The target was a SnoaL-like domain-containing protein from Sordariomycetes.

Target sequence: MSEIQLNSNSVSLGDWVDELFKKIFFQPDDALSKEVFTEYIAPDLLVRYNHSRFTYDQFLDAITQGRMKDSMSIQSNDEIQAWDAPDGSGAGCVAHMSLFTLTDKQTNQAVKSSSLILANVQVRDGKRVLAELTEIAK

Starting minibinder sequence: QSFPLRVMNGAEKLAKEYAKENGLKKVTLEVALKYLQENPKKVAPGDSEDAVRAYLSSPAMRFQLDRFLAAL

Predicted structure:
């Protein structure tokens, strides 16, 4: 029953990315979401989301504004594949598929969505950061 | 509710109505964004049309609408 620590380079990449997304997207505390984003997302982040591209600032802004409208809850999250960098640093890549629900905070209407992600995790100054994210969402 | 919420809510409502009228598979993100840009008063009637158009062009609006249309 270990708690996943984002400052750990020894927890599996899949678990690390799951905890990162949990704190940014799948919990109600906006300040925590922003703190985790600022700490663990690389400032030079590149996001591809379907046919769209976002920089760090654009992605942070989209998350901040989206959290004003919806809450997100996870139903399932399945790791597809992980590749650990051979240098043993904790860097690598992981792909997973998640099912989640967006609930409109005003109307309480809920819709279900799915997301396939590919996360590129680098180690900078001894700390894991998300450096690249590709997402197919529907 | 705040200006971003008014635009996001109006955009989703109008895009859903447009998709029902024109076939859900035919209304992609770019088609929806074009329709919304052409109809800012329908999106957020109490707000400046220029302000609404500017927000509709924002990455935040694009992200939110893409998620919304994907979930339809």
């Amino acid at each position: 029953m270990s708690e996943i620590q984002l400052n750990s380079n020894s927890v599996s990449l899949g678990d690390w990315v799951d905890e990162l997304f949990k704190k940014i997207f799948f919990q109600p505390d906006d300040a925590l979401s922003k703190e985790v984003f600022t700490e663990y997302i690389a400032p030079d982040l590149l996001v591809r989301y379907n046919h769209s591209r976002f920089t760090y600032d654009q992605f942070l802004d989209a998350i901040t504004q989206g959290r004003m409208k919806d809450s997100m809850s996870i139903q399932s999250n399945d790791e597809i594949q992980a590749w650990d960098a051979p240098d043993g640093s904790g860097a690598g890549c992981v792909a997973h598929m998640s099912l989640f629900t967006l609930t409109d905070k005003q109307t309480n209407q809920a819709v279900k969505s799915s997301s396939l992600i590919l996360a590129n995790v680098q180690v900078r100054d001894g700390k894991r950061v998300l450096a690249e994210l590709t997402e197919i969402a529907k | 509710q705040s200006f971003p919420l008014r635009v996001m809510n109006g955009a989703e409502k109008l895009a859903k109505e447009y998709a029902k009228e024109n076939g859900l598979k035919k209304v992609t993100l770019e088609v929806a964004l074009k329709y919304l840009q052409e109809n800012p008063k329908k999106v957020a009637p109490g707000d400046s049309e220029d302000a609404v158009r500017a927000y509709l062009s924002s990455p935040a609006m694009r992200f939110q609408l893409d998620r919304f249309l994907a979930a339809l």

All structures and binding outcomes described here were predicted by computation, and none was measured.

For the first variant, p.Gln1Tyr + p.Leu5Val, predicted binding was lower than for the starting design, which remained the reference (the best design so far). Binder Gln1 had hydrogen-bonded to target Gln106, while Leu5, in binder helix 1, had rested against target Met68 and Lys69. The variant could not be placed reliably on the target. Losing the amide or shortening the nonpolar side chain might each have been responsible.

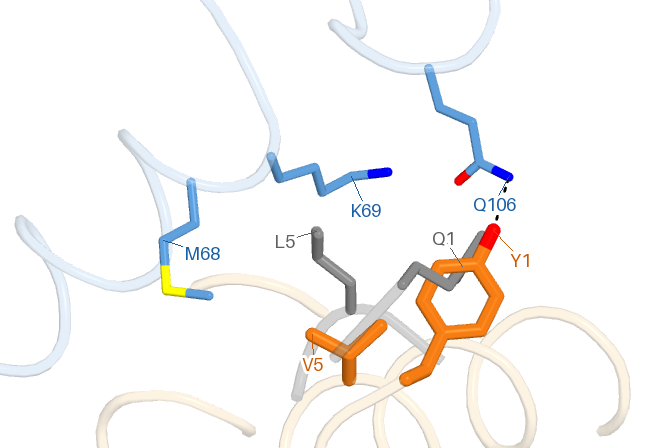
The changes p.Gln1Tyr + p.Leu5Val, with old side chains in gray, new ones in orange, and target Met68, Lys69 and Gln106 in blue. Here and below, any dashes link polar atoms that lie close in one sampled model; only those that persist from model to model count as bonds in the text.

For p.Gln64Asn + p.Phe68Tyr, binding was expected to be far stronger than that of the reference. In binder helix 4, Gln64 had touched target Lys69 and hydrogen-bonded to target Asp70, while Phe68 had made no lasting contact. Binder Tyr68 took over both interactions, and the shorter Asn64 bonded to the backbone of target Ala62. The pair apparently gained a backbone anchor without giving up the old partners. Both changes were carried forward.

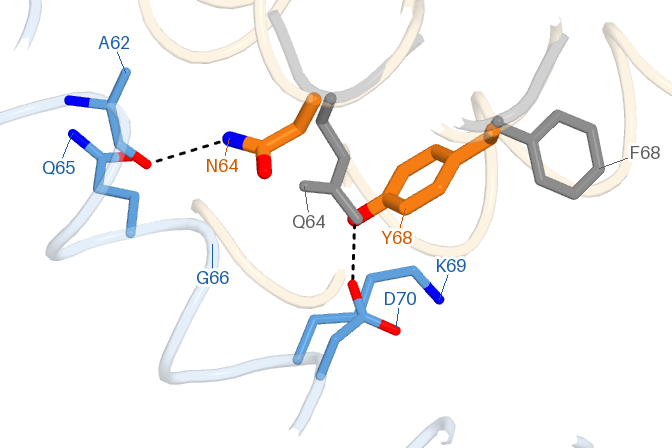
The changes p.Gln64Asn + p.Phe68Tyr with target Ala62, Lys69 and Asp70.

The variant p.Ala60Trp was computationally classed as strongly affinity-reducing. Ala60, in binder helix 4, had fitted against Ala62 and Gln65 of a target helix. With tryptophan, no dependable binding arrangement emerged, suggesting that a space suited to a methyl group could not accept an indole ring.

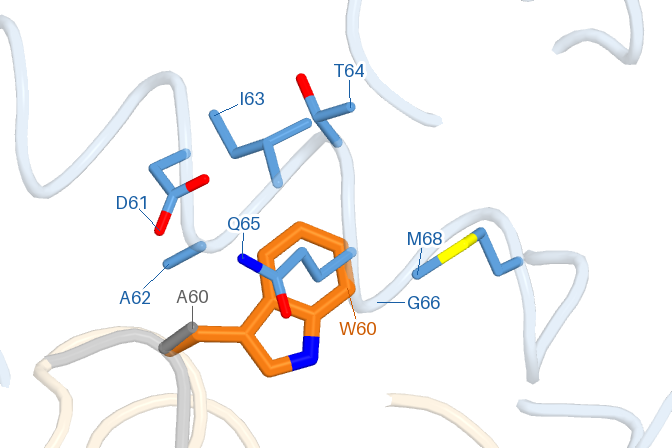
The change p.Ala60Trp, overlaid on the reference complex, with target Asp61, Ala62 and Gln65.

Modelling suggested that p.Ala60Lys + p.Asp66Asn would render the binder far less potent at binding the target. Binder Lys60 formed a salt bridge with target Asp61, and binder Asn66 preserved the contacts with target Tyr49 and Asn50. However, binder Pro4 lost contact with target Met68, and binder Met8 and Tyr55 stopped packing against target Gln65. The long lysine may have disturbed the fit, although neither change was tested alone.

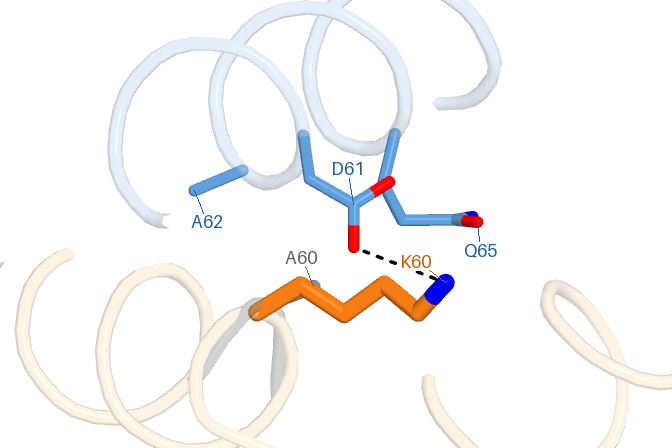
The change p.Ala60Lys with target Asp61, Ala62 and Gln65.

Once p.Asn64Gln was introduced, binding was expected to decrease sharply. The restored glutamine lost the bond to the backbone of target Ala62 and only grazed target Gly66, Lys69 and Asp70. Because binder Tyr68 was still present, this reversal isolated the value of Asn64 alongside it. An extra methylene group probably put the amide out of position.

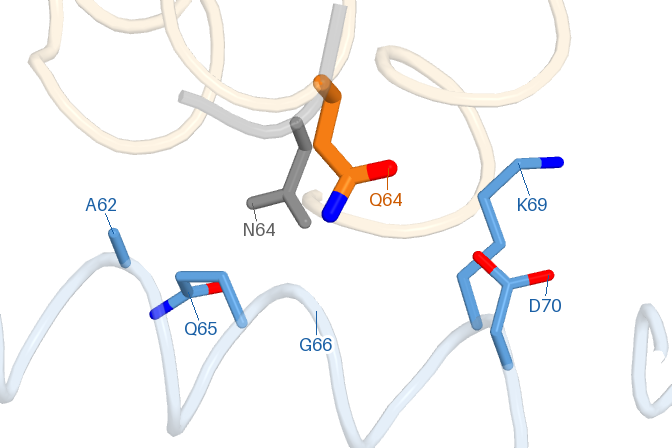
The change p.Asn64Gln with target Ala62, Gly66, Lys69 and Asp70.

For p.Ala71Trp, predicted binding was much lower. Both residues, near the end of binder helix 4, touched target Val111, so the large ring found no new partner. Meanwhile, binder Arg67 shifted from target Leu102 to Met72. The added bulk may have unsettled neighboring packing.

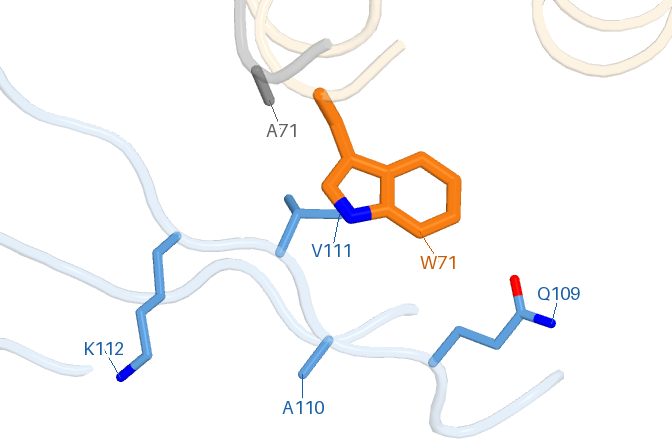
The change p.Ala71Trp with target Gln109, Ala110, Val111 and Lys112.

The p.Pro4Asn variant was expected to bind more strongly than the reference. Pro4, early in binder helix 1, had leaned on target Met68, whereas asparagine lay against target Gln65 and hydrogen-bonded to it. Binder Met8 and Tyr55 gave up their packing against that glutamine, and binder Tyr68 gained packing against target Asp70. A hydrogen bond that proline's side chain could not offer plausibly outweighed the losses. This variant became the reference.

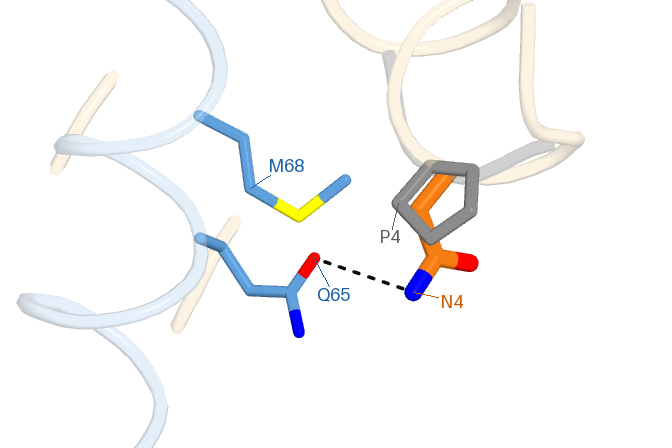
The change p.Pro4Asn with target Gln65 and Met68.

The prediction for p.Met8Thr classed it as strongly affinity-reducing. Threonine in binder helix 1 still touched target Lys69, as methionine had. However, binder Glu12 no longer packed against that lysine, and binder Tyr55 lost its hydrogen bond to target Gln65. A short, beta-branched residue, less suited to a helix, may have supported these surrounding contacts poorly.

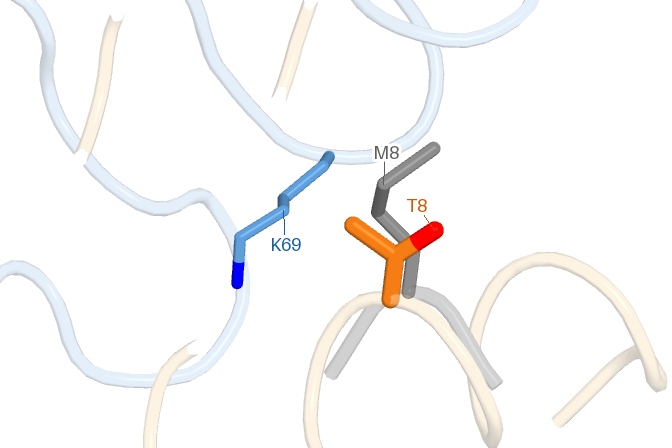
The change p.Met8Thr with target Lys69.

The change p.Leu5Asp was predicted to make the binder far less potent at binding. Binder Leu5 had lain against target Lys69, and the variant had no reliable bound arrangement. Although aspartate can pair with lysine's charged tip, most of a lysine side chain is hydrocarbon, and this position probably needed to supply nonpolar contact.

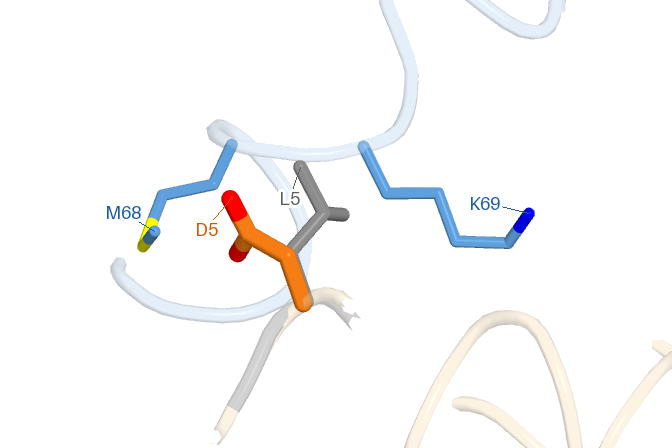
The change p.Leu5Asp, overlaid on the reference complex, with target Met68 and Lys69.

With p.Arg62Tyr in place, binding was expected to fall far below that of the reference. Arg62, in binder helix 4, had hydrogen-bonded to target Ser52 and lain along Ser52 and Phe54 in the target's sheet. Tyrosine kept the serine interactions but lost the phenylalanine. Its rigid ring was perhaps unable to follow this surface as the flexible arginine had.

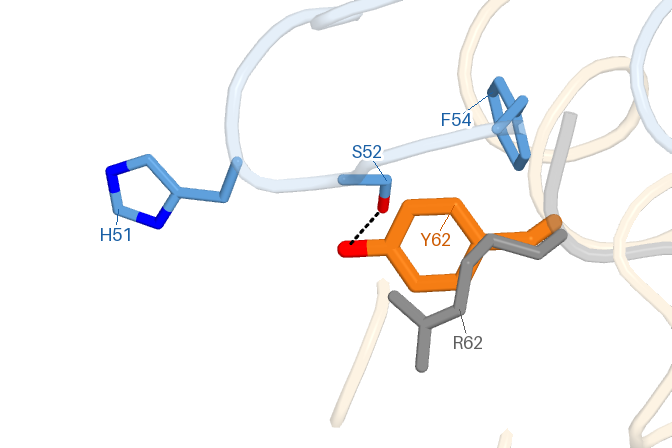
The change p.Arg62Tyr with target His51, Ser52 and Phe54.

For p.Phe63Tyr, computed binding was higher, and the change was carried forward. Both rings, projecting from binder helix 4, sat in the largely aromatic patch formed by target Tyr49, Phe54, Phe59 and Ala62. The added hydroxyl made no identified hydrogen bond to the target, so the contacts did not explain the gain.

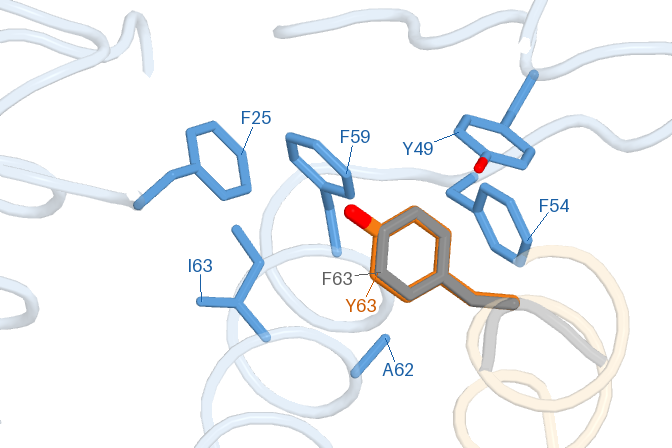
The change p.Phe63Tyr with target Tyr49, Phe54, Phe59 and Ala62.

For p.Glu12Lys, binding was expected to be far weaker than that of the reference. Glu12, in binder helix 1, had formed a salt bridge with target Lys69, despite lying near the negative target Asp104. Lysine paired with target Asp70 instead. Binder Arg67 lost its own salt bridge to that aspartate, and binder Tyr68 lost both its hydrogen bond there and its packing against target Lys69. The charge reversal seemed to disrupt a network worth more than the contacts gained elsewhere.

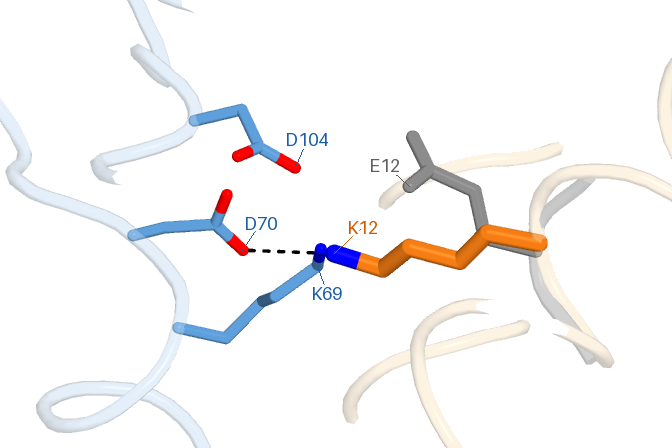
The change p.Glu12Lys with target Lys69, Asp70 and Asp104.

The variant p.Glu12Gln + p.Arg67Tyr was classed by prediction as strongly affinity-reducing. It removed the charges behind the salt bridges from binder Glu12 to target Lys69 and from binder Arg67 to target Asp70. No trustworthy complex was obtained. Lost charge pairing was a plausible cause, but the effects of the two changes could not be separated.

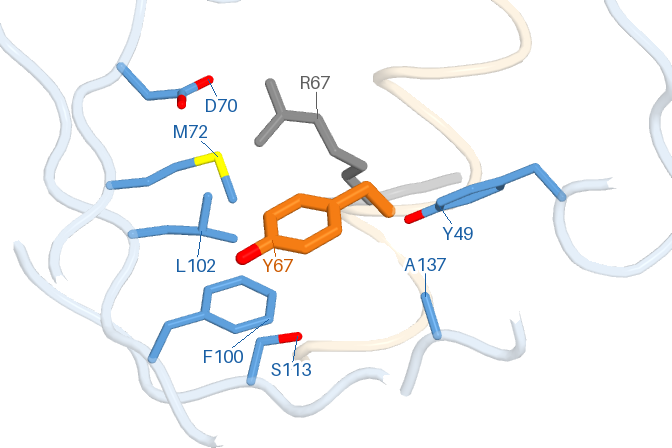
The change p.Arg67Tyr, overlaid on the reference complex, with target Tyr49, Asp70 and Leu102.

According to the modelling, p.Leu5Gln would leave the binder much less potent at binding. Glutamine hydrogen-bonded to the backbone of target Met68, replacing leucine's packing against target Met68 and Lys69. Other contacts also lapsed, including the bond from binder Tyr55 to target Gln65. As with aspartate, a polar group appeared to be a poor substitute for leucine's nonpolar surface.

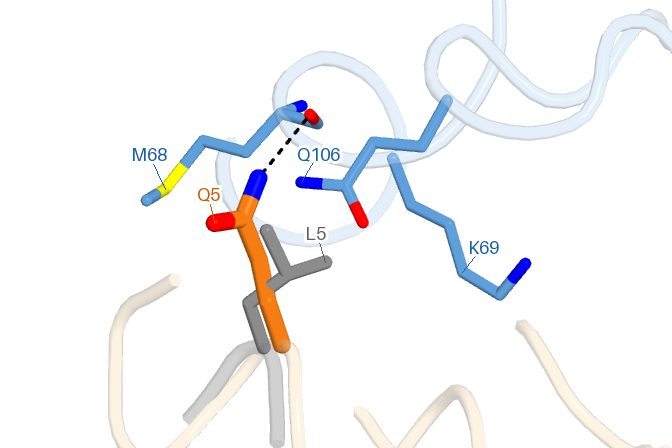
The change p.Leu5Gln with target Met68, Lys69 and Gln106.

Once p.Asn9Gln + p.Arg62Leu was introduced, binding was expected to decrease greatly. Binder Asn9 had hydrogen-bonded to target Lys69 and Gln106, and the longer glutamine kept only the latter bond. Binder Leu62 still touched target Phe54 but had no polar side chain for target Ser52. Hydrogen bonds from binder Gln1 and Tyr68 disappeared too. The thinner polar network probably mattered, though either change could have driven the decline.

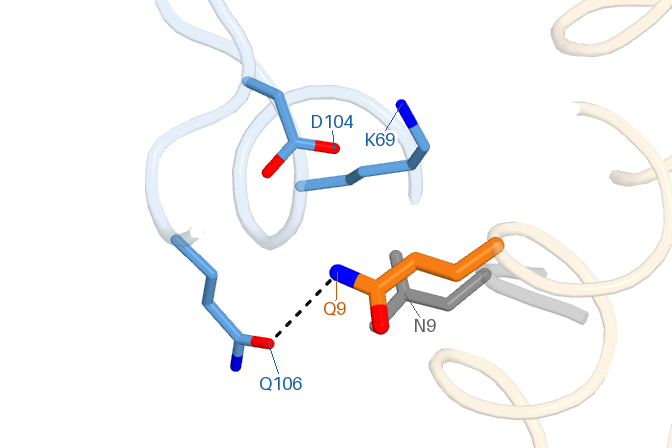
The change p.Asn9Gln with target Lys69, Asp104 and Gln106.

For p.Asp66His, predicted binding was lower. Histidine in binder helix 4 retained aspartate's contact with target Tyr49 and its hydrogen bond to target Asn50, and added packing against the latter. Nearby, binder Arg62 lost its bond to target Ser52, and binder Arg67 moved from target Tyr49 to Leu102. The negative aspartate may have helped to position these arginines.

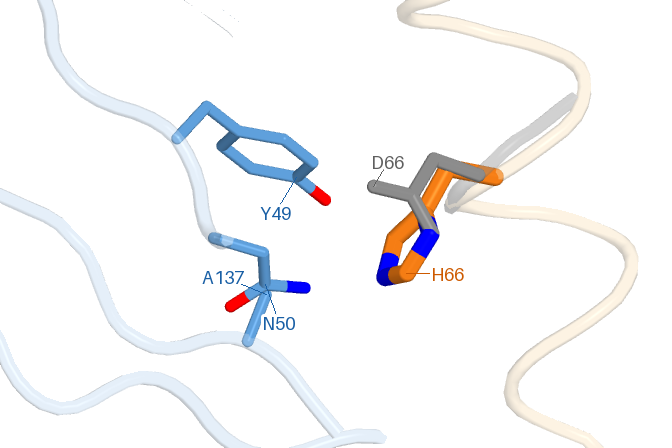
The change p.Asp66His with target Tyr49, Asn50 and Ala137.

The p.Ala60Tyr variant was expected to bind far more weakly than the reference. Whereas binder Ala60 had nestled against target Ala62 and Gln65, the tyrosine variant could not be positioned with confidence. This echoed the tryptophan result and again suggested too little room for a ring.

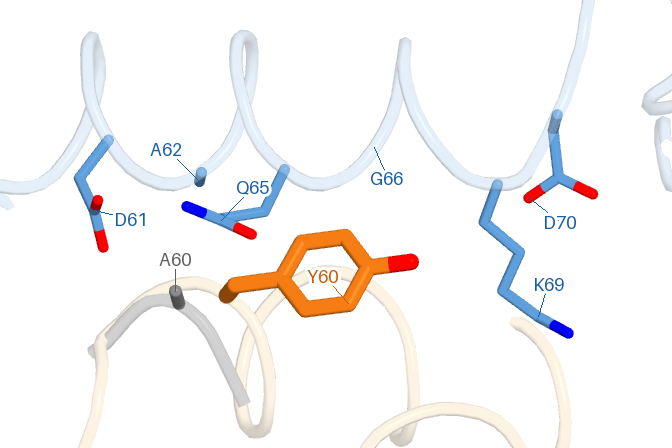
The change p.Ala60Tyr with target Asp61, Ala62 and Gln65.

The computed classification of p.Ala60Ser was strongly affinity-reducing. Serine kept alanine's packing and added hydrogen bonds to target Asp61 and the backbone of target Ala62, while binder Leu5 lost contact with target Met68. Bulk alone could hardly explain this result. Stripping water from a hydroxyl in such a close contact may have cost more than the new bonds returned.

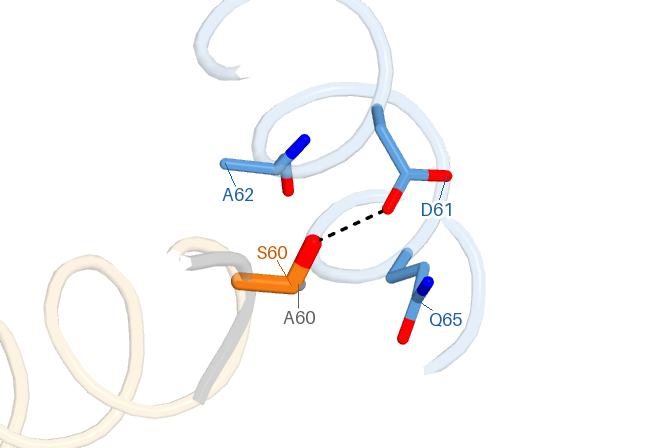
The change p.Ala60Ser with target Asp61, Ala62 and Gln65.

The best design overall carried p.Pro4Asn + p.Phe63Tyr + p.Gln64Asn + p.Phe68Tyr. Its interface was modelled with confidence, and it was predicted to bind far better than the starting design.

Final minibinder sequence: QSFNLRVMNGAEKLAKEYAKENGLKKVTLEVALKYLQENPKKVAPGDSEDAVRAYLSSPAMRYNLDRYLAAL

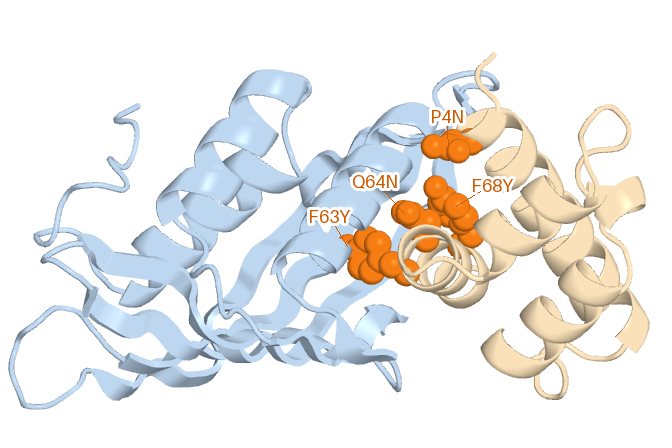
The final complex, with the target in pale blue, the binder in pale orange, and side chains that differ from the start as orange spheres.

Taken together, the predictions favored a binder that engaged this target mainly through helices 1 and 4. On binder helix 4, they favored a small, nonpolar Ala60 against the target helix, Tyr63 in the aromatic patch, and the short amide of Asn64 at the backbone of target Ala62. A flexible binder Arg62 spanned target Ser52 and Phe54, and binder Asp66 met target Asn50. On binder helix 1, the preferred residues were a hydrogen-bonding Asn4 and the nonpolar Leu5 and Met8. Target Lys69 and Asp70 drew on both helices, receiving opposite charges from binder Glu12 and Arg67 and hydrogen bonds from binder Asn9 and Tyr68, although only Glu12 among these was changed alone.

The predictions disfavored larger or more polar residues at binder position 60, polar residues at 5, threonine at 8, a positive charge at 12, a longer amide at 64, and the rings tried at 62, 66 and 71. A new hydrogen bond or salt bridge was not enough to improve predicted binding, and had to be weighed against what happened to the rest of the interface.